Scientist: The target is a tail assembly chaperone protein: MDKKLLDALAAKAEQRKADKAKAKQFEVGGQMLDFVKIGHTAQLDAYEAFIEASGNVSTSLSIAAQVIYDCCPALQEPALHAALGITDPYDTVWALMSVREVNVLGQQIFAWLELLPEDENAKAEQDPAKN

The starting minibinder is: SRAALASVGYSPDEVILYERVFYQILREIKPILKKKGLKPLTPEDYPERMKEHIKFLKEFKKTGKPVNRKTLKEFKKLLFPAILKMALEKQQ

Predicted structure:
Amino acid sequence: MDKKLLDALAAKAEQRKADKAKAKQFEVGGQMLDFVKIGHTAQLDAYEAFIEASGNVSTSLSIAAQVIYDCCPALQEPALHAALGITDPYDTVWALMSVREVNVLGQQIFAWLELLPEDENAKAEQDPAKN
Amino acid sequence: SRAALASVGYSPDEVILYERVFYQILREIKPILKKKGLKPLTPEDYPERMKEHIKFLKEFKKTGKPVNRKTLKEFKKLLFPAILKMALEKQQ
Repeated sequence: MDKKLLDALAAKAEQRKADKAKAKQFEVGGQMLDFVKIGHTAQLDAYEAFIEASGNVSTSLSIAAQVIYDCCPALQEPALHAALGITDPYDTVWALMSVREVNVLGQQIFAWLELLPEDENAKAEQDPAKN
Repeated sequence: SRAALASVGYSPDEVILYERVFYQILREIKPILKKKGLKPLTPEDYPERMKEHIKFLKEFKKTGKPVNRKTLKEFKKLLFPAILKMALEKQQ
């Protein structure tokens, strides 16, 4: 393998690794919180769960809430769970967000994780009428 | 907790997935207890249930199976009766 080609591919791999580690902020409960990408295995599980739900609203929203929680370290703080008086940590999302907010943010997170087609990303960020 | 699950030797992603299984089981047990007229689970019950979860995870890790939806369901089938039994025995 040509050394230039090897160096270019290695540099690309390092760039992708750095991009994956990059945090992004989303609004939760009126606060801009840092979201960090979950790893490949958890991403595939979320994608498969979403496909398996096949449009079932309750199941899809439960998956969205779990992904929001898993990607947001602030929501995972035990002190927050204690302050909210919750035992099931995934209820943290429902304590801070409406059904509509979970649906919108969930789709934005899936787009950010690159688990949705490009036009699905546009739907997640805008009024459903564009769908 | 995620720290306890990580101490078994699972990756951060695997920790996420097995933590979901733990809380899925507890959510499914709640209506069973209610139909039987038993007390609901309290925060004080969760540490003992997590210890049992960790015990089963250590044994399941020895199987060497990959972590995917099929193996998560298999693990849940193994753990659910044990956690339910603990919940029924402690209240009676």

Colleague: However plausible they seem, the structures and binding effects here are predictions, not measurements.

Scientist: Round one is Arg2Gln + Ile16Leu + Leu17Phe. Binder Arg2 makes a salt bridge to target Asp70 and a hydrogen bond to Gln76, Ile16 rests against target Ile38 and Asp70, and Leu17 meets target Asp45. What happens?

Colleague: Predicted affinity is far lower, and the variant has no reliable placement on the target. Losing Arg2's charge may contribute, but the mutations cannot be separated. The starting design remains the parent, the one we build on.

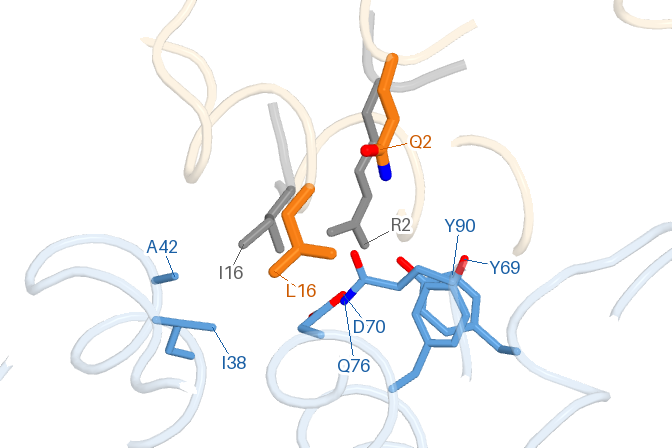
Ile16Leu and Arg2Gln are overlaid on the parent's pose near target Ile38, Asp70 and Gln76, with old side chains gray, new ones orange and target residues blue. Each close-up shows one of several predicted models, with close polar atoms joined by dashes; a bond that most other predictions lack is treated as absent in the text.

Scientist: What about Ile16His + Glu19Ser + Pro43Glu? Besides changing Ile16, it replaces Glu19, which grazes target Tyr69 and Tyr90, and Pro43, which brushes target Thr87.

Colleague: It scores far below the parent, and its position is uncertain. Histidine may suit target Ile38 less well than a hydrocarbon does, though the peripheral mutations could also matter.

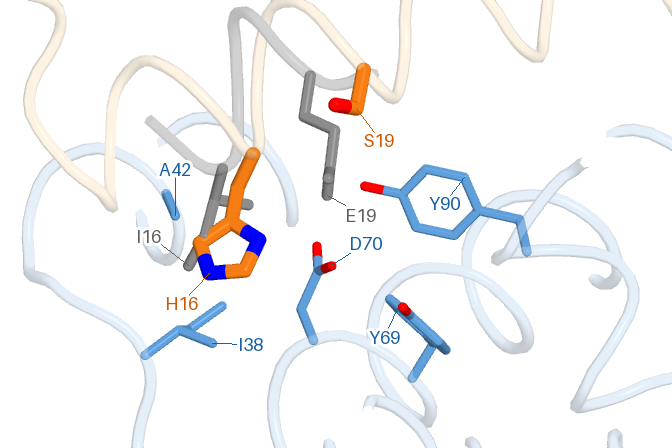
Ile16His and Glu19Ser appear with target Ile38, Tyr69, Asp70 and Tyr90.

Scientist: Next is Leu17Glu + Glu19Gln + Tyr23Trp, all in the binder's second helix. Tyr23 lies against target Asp88, Pro89 and Tyr90.

Colleague: The modelled interaction gets much weaker, with no dependable arrangement. Glutamate might repel target Asp45, and tryptophan might be too bulky.

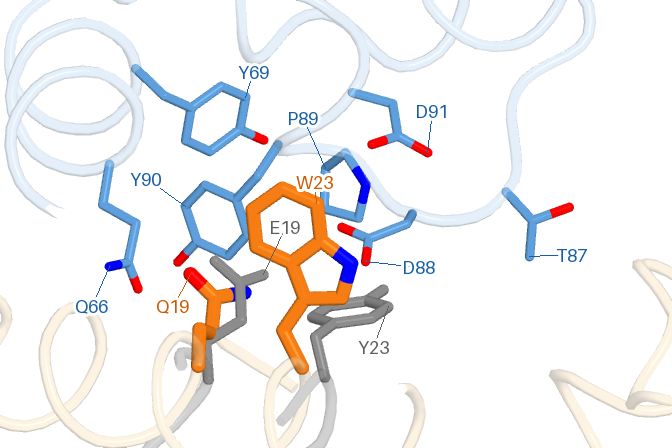
Tyr23Trp and Glu19Gln are overlaid on the parent's pose near target Asp88, Pro89 and Tyr90.

Scientist: And Tyr23Met alone, at that same patch?

Colleague: Predicted binding is sharply reduced, and no clear complex emerges. Aromatic rings stack well against proline, so flexible methionine is probably a poor substitute beside target Pro89.

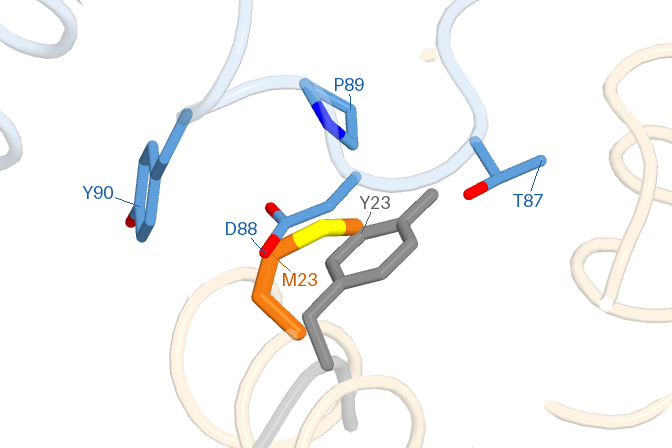
Tyr23Met is shown with target Asp88, Pro89 and Tyr90.

Scientist: Round five is Ile16Tyr + Leu17Arg + Arg20Ile. Binder Arg20 forms salt bridges with target Asp45 and Asp70 and leans on Gln66.

Colleague: This scores far below the parent, without a trustworthy pose. Neighbouring side chains change size or charge together, so no single mutation can take the blame.

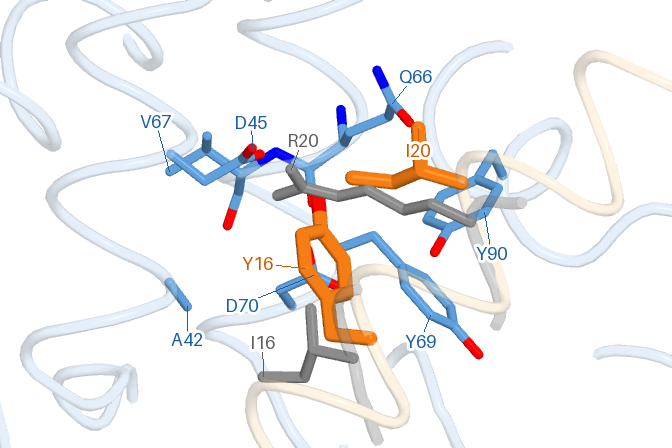
Ile16Tyr and Arg20Ile are overlaid on the parent's pose near target Asp45, Gln66 and Asp70.

Scientist: What does Ile16Arg do by itself, where isoleucine touches target Ile38 and Asp70?

Colleague: Predicted affinity is higher, and this becomes the parent. Arg16 touches the same residues. Elsewhere, binder Arg69 gains packing against target Glu52, while binder Arg20 loses its salt bridge to target Asp70. Arginine's long stem probably preserves the packing while its charge suits the acidic surroundings, although it shows no salt bridge of its own.

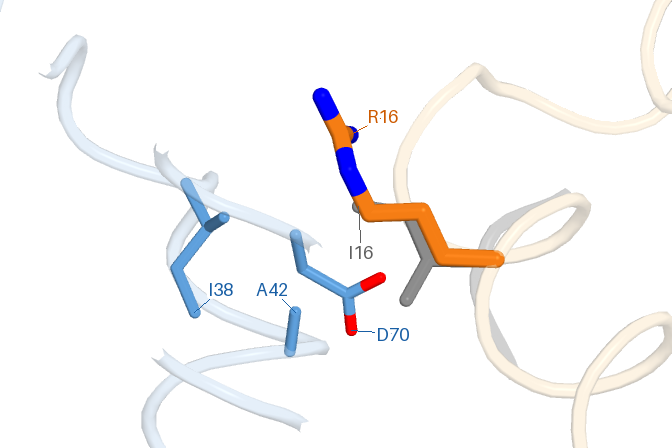
Ile16Arg is shown with target Ile38, Ala42 and Asp70.

Scientist: Then comes Asp13Glu + Arg27Asn + Pro43Met. Binder Asp13 hydrogen-bonds to the target backbone from Gly39 through Ala42, Arg27 pairs with target Asp88, and Pro43 skims target Thr87.

Colleague: The modelled interaction becomes far weaker, and the docking is unresolved. Disturbed backbone bonds or the missing charge pair could each account for that.

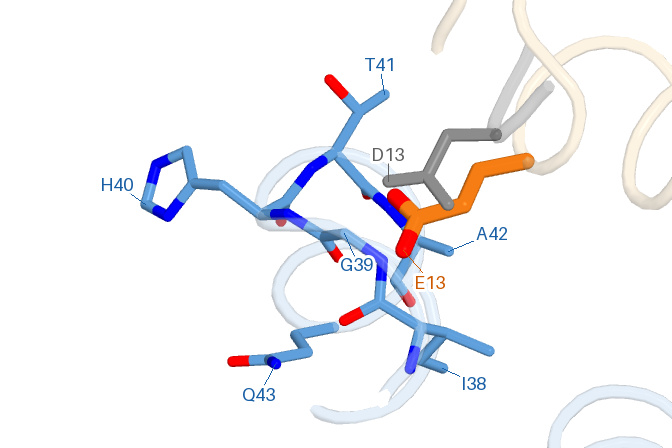
Asp13Glu is overlaid on the parent's pose beside target Gly39, His40, Thr41 and Ala42.

Scientist: How does Leu17Arg fare alone? In this parent, the leucine touches target Thr41 and Asp45.

Colleague: It scores far below the parent and cannot be placed reliably. An acidic neighbour might seem to invite arginine, but the site probably depends more on shape than on charge.

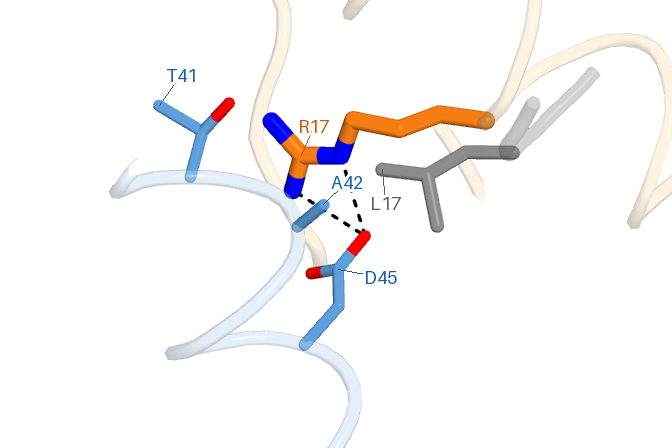
Leu17Arg appears beside target Thr41, Ala42 and Asp45.

Scientist: And Leu17Ala, shortening that same side chain?

Colleague: Predicted binding is greatly reduced, again with no settled pose. Since both a longer and a shorter residue do poorly, leucine's particular fit seems to matter.

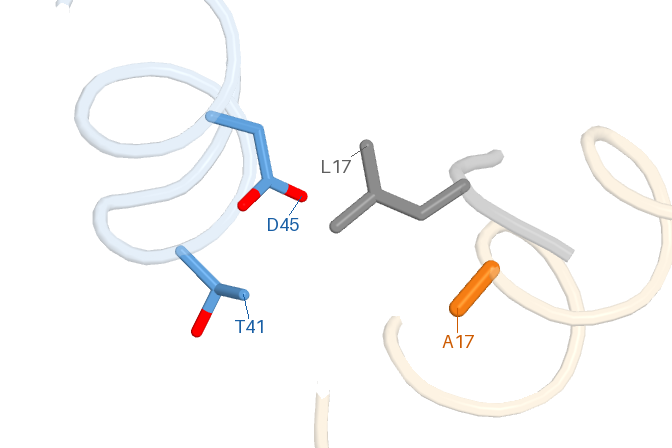
Leu17Ala appears beside target Thr41 and Asp45.

Scientist: Round ten isolates Asp13Glu, keeping the charge that faces the target backbone.

Colleague: Predicted affinity is much lower, and the contacts are unclear. Aspartate probably caps the start of a target helix, accepting hydrogen bonds from exposed backbone amides. An extra carbon could push the carboxylate out of position.

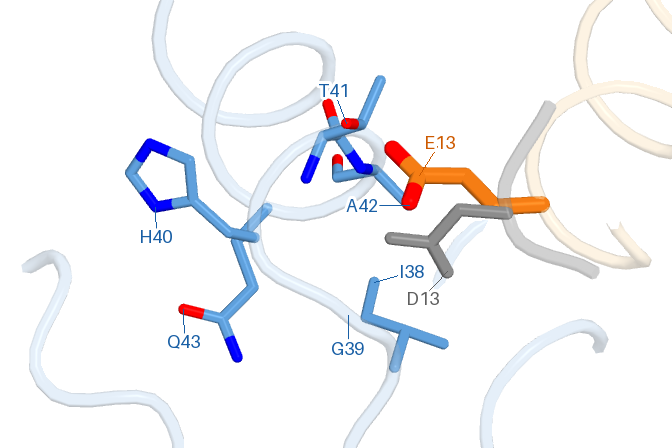
Asp13Glu is superimposed on the parent's pose near target Gly39 through Ala42.

Scientist: What about Glu19Phe + Tyr46Asn + Arg69Trp? Glu19 grazes target Tyr90, and Tyr46 rests on target Thr87. Arg69, in the binder's fourth helix, bridges target Asp45 and Glu52 while lying along Glu48 and Ala49.

Colleague: The variant scores far below the parent, with no convincing complex. Tryptophan cannot form those salt bridges, a plausible cause, though the other mutations may share responsibility.

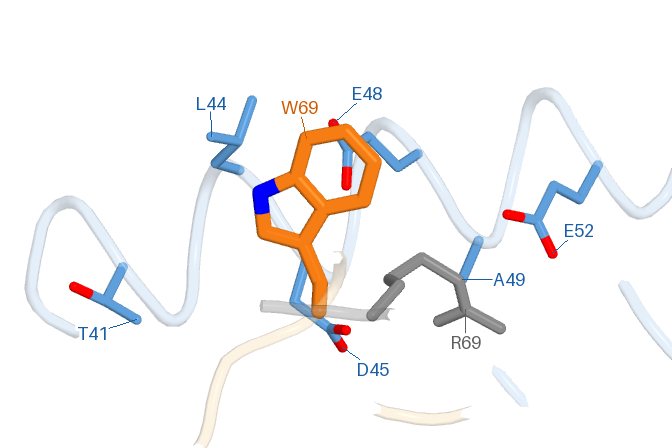
Arg69Trp is overlaid on the parent's pose near target Asp45, Glu48 and Glu52.

Scientist: Next is Arg2Glu + Tyr23Val + Arg69Tyr. Arg2 now just hydrogen-bonds to target Gln76, while Tyr23 covers target Pro89 and Arg69 holds its salt bridges.

Colleague: The modelled interaction gets much weaker, leaving the placement in doubt. Making the binder more negative against an acidic surface may hurt, as may removing the ring at position 23.

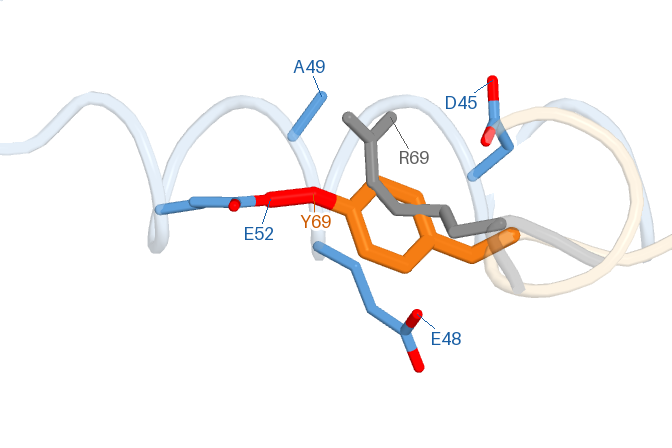
Arg69Tyr is shown with target Asp45, Glu48, Ala49 and Glu52.

Scientist: And Arg69Val alone, opposite target Asp45 and Glu52?

Colleague: Predicted affinity is far lower, and no pose is dependable. This points to Arg69 itself, presumably because valine has neither its charge nor its reach.

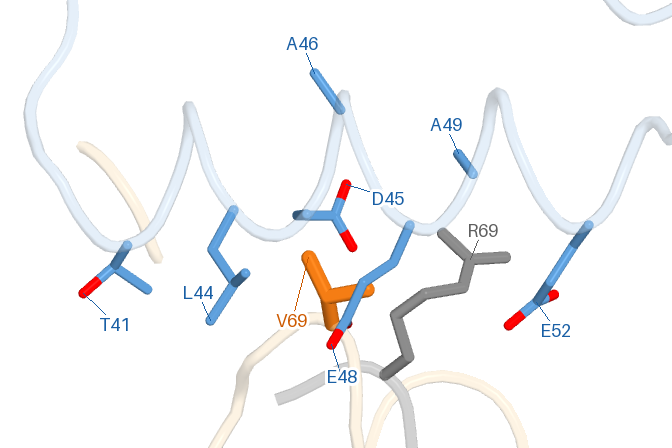
Arg69Val is superimposed on the parent's pose near target Asp45, Ala49 and Glu52.

Scientist: Round fourteen is Leu17Val + Arg20Glu + Pro43Ala. Leu17 touches target Thr41 and Asp45, and Pro43 brushes target Thr87. Arg20 now pairs with target Asp45 and contacts Gln66 and Tyr90.

Colleague: Predicted binding is heavily reduced, with the geometry uncertain. Glutamate could repel target Asp45, and valine may not fill leucine's space, but neither effect is isolated.

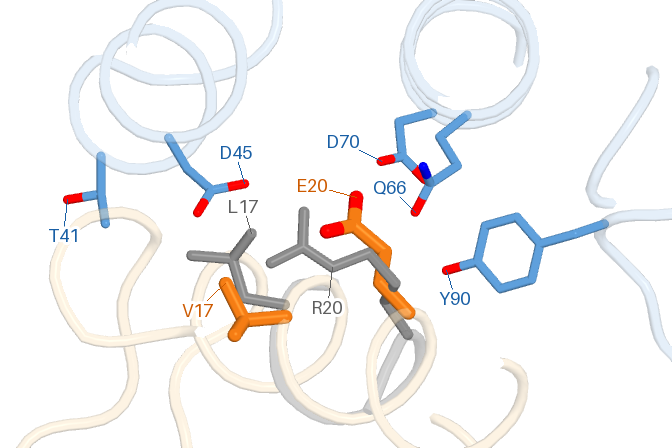
Arg20Glu and Leu17Val are overlaid on the parent's pose near target Thr41, Asp45 and Gln66.

Scientist: What of Leu26Met + Lys36Leu + His53Val? These sit in the binder's second and third helices, and none consistently touches the target.

Colleague: Together they score far below the parent. The replacements make no lasting target contact either, so contacts do not explain the result. An effect on the binder's own fold is possible.

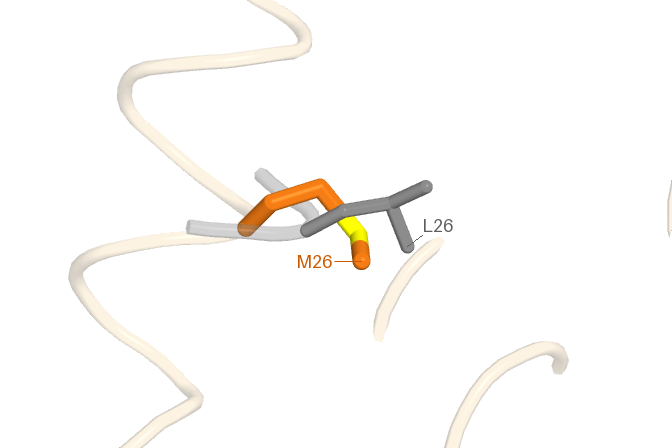
Leu26Met is shown with the parent laid onto the new pose and no target residue close enough to draw.

Scientist: Then there is Asp13Phe + Arg16Tyr + Arg20Ser, replacing residues that meet the target's backbone, Ile38 and Asp45, respectively.

Colleague: The modelled interaction is much weaker and has no well-defined arrangement. Phenylalanine cannot reproduce aspartate's hydrogen bonds, which makes it a suspect, though not a proven cause.

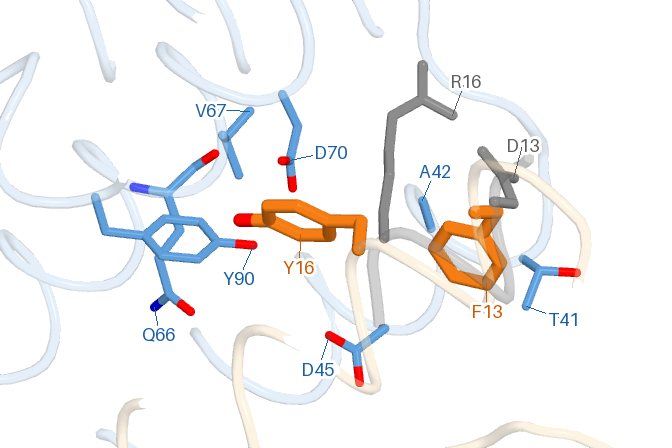
Asp13Phe and Arg16Tyr are overlaid on the parent's pose near target Thr41, Ala42 and Asp70.

Scientist: How about His53Tyr, where the histidine has no regular contact with the target?

Colleague: Predicted binding is improved, so Tyr53 joins Arg16 in the parent. Tyrosine makes no persistent target contact either, leaving the gain unexplained. It may help the binder's helices sit together in a way valine would not.

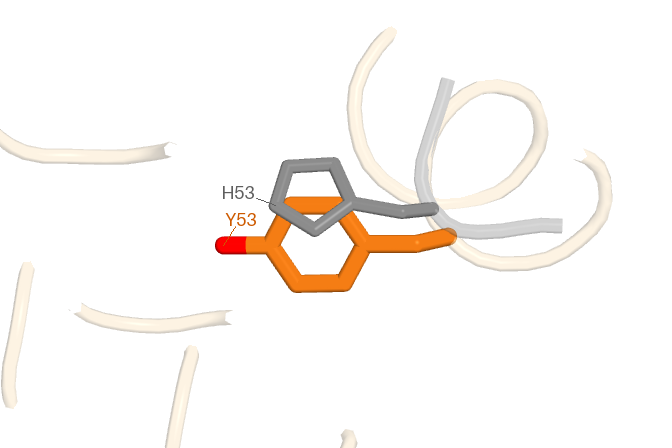
His53Tyr is shown with no target residue near enough to draw.

Scientist: Round eighteen is Arg69Lys, exchanging one positive residue for another at the bridge between target Asp45 and Glu52.

Colleague: Predicted affinity is much lower, with no reliable docking. Charge alone appears insufficient. Arginine's broad, flat guanidinium group can probably span these acids where lysine's compact amine cannot.

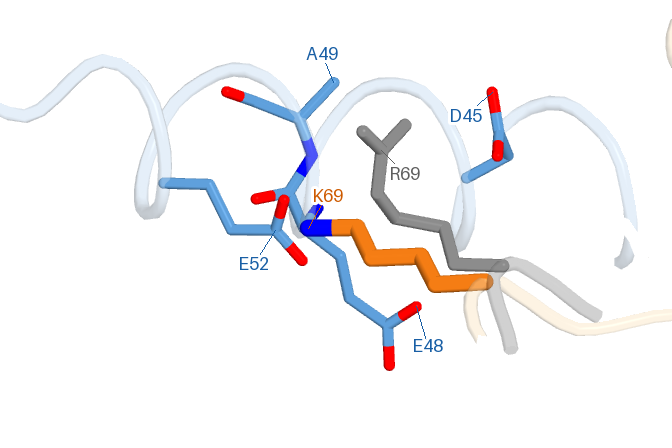
Arg69Lys is overlaid on the parent's pose near target Asp45, Glu48 and Glu52.

Scientist: And Arg20Ser + Leu26Met + Pro47Ala? Here Arg20 has a salt bridge to target Asp45, a hydrogen bond to Gln66, and packing against Gln66 and Tyr90. Binder Leu26 and Pro47 lack consistent target contacts.

Colleague: It scores above the parent, and all three mutations are kept. Ser20 retains only the hydrogen bond to target Gln66, while Met26 and Ala47 add no stable contact. The salt bridge seems dispensable here, but the contacts do not explain the gain, and no mutation earns individual credit.

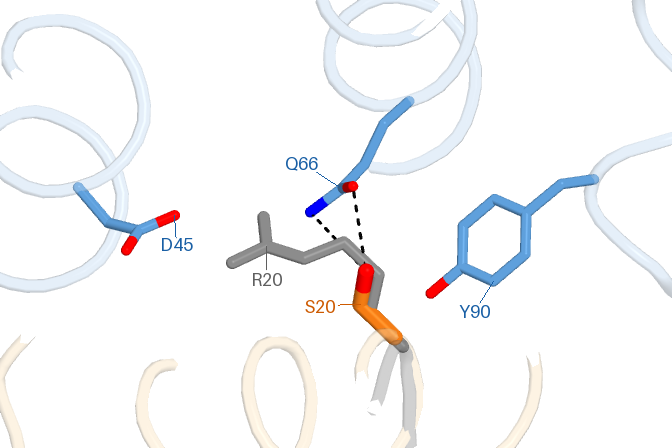
Arg20Ser appears with target Asp45, Gln66 and Tyr90.

Scientist: Which design comes out best overall?

Colleague: The one carrying Ile16Arg + Arg20Ser + Leu26Met + Pro47Ala + His53Tyr. It scores far above the start, and its interface is predicted with confidence.

Its sequence is: SRAALASVGYSPDEVRLYESVFYQIMREIKPILKKKGLKPLTPEDYAERMKEYIKFLKEFKKTGKPVNRKTLKEFKKLLFPAILKMALEKQQ

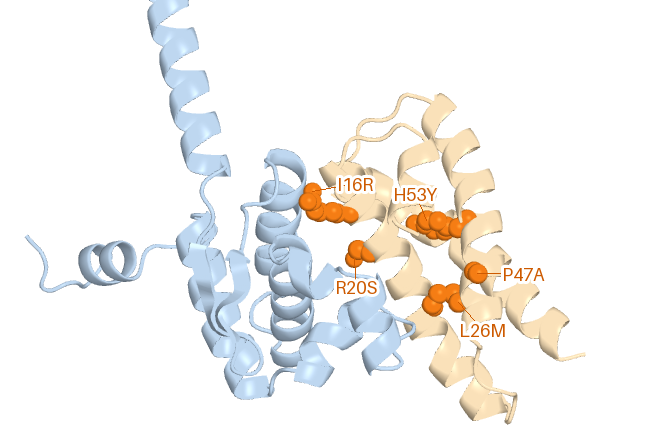
The whole final complex shows the target in pale blue and the binder in pale orange, with side chains that differ from the start as orange spheres.

Scientist: So what does this target want from a binder?

Colleague: The predictions favor precise shapes against a largely acidic surface. On the binder, that means a short carboxylate, Asp13, at the target backbone from Gly39 to Ala42, hydrophobic Leu17 against target Asp45, aromatic Tyr23 over target Pro89, and Arg69 spanning target Asp45 and Glu52. Arginine is preferred to isoleucine at position 16, beside target Ile38 and Asp70, while a small polar residue at 20 can suffice for target Gln66. Away from the interface, tyrosine is favored over histidine at 53.

Binder Arg2, Arg27, Tyr46 and Lys73 also meet target Gln76, Asp88, Thr87 and Glu52, respectively, though none is tested alone. Adding acids opposite the target's own looks unfavorable, but that evidence comes from combined mutations. The clearest things to avoid are alanine or arginine at 17, methionine at 23, valine at 69, and even the conservative swaps Asp13Glu and Arg69Lys, which keep the charge but change the geometry.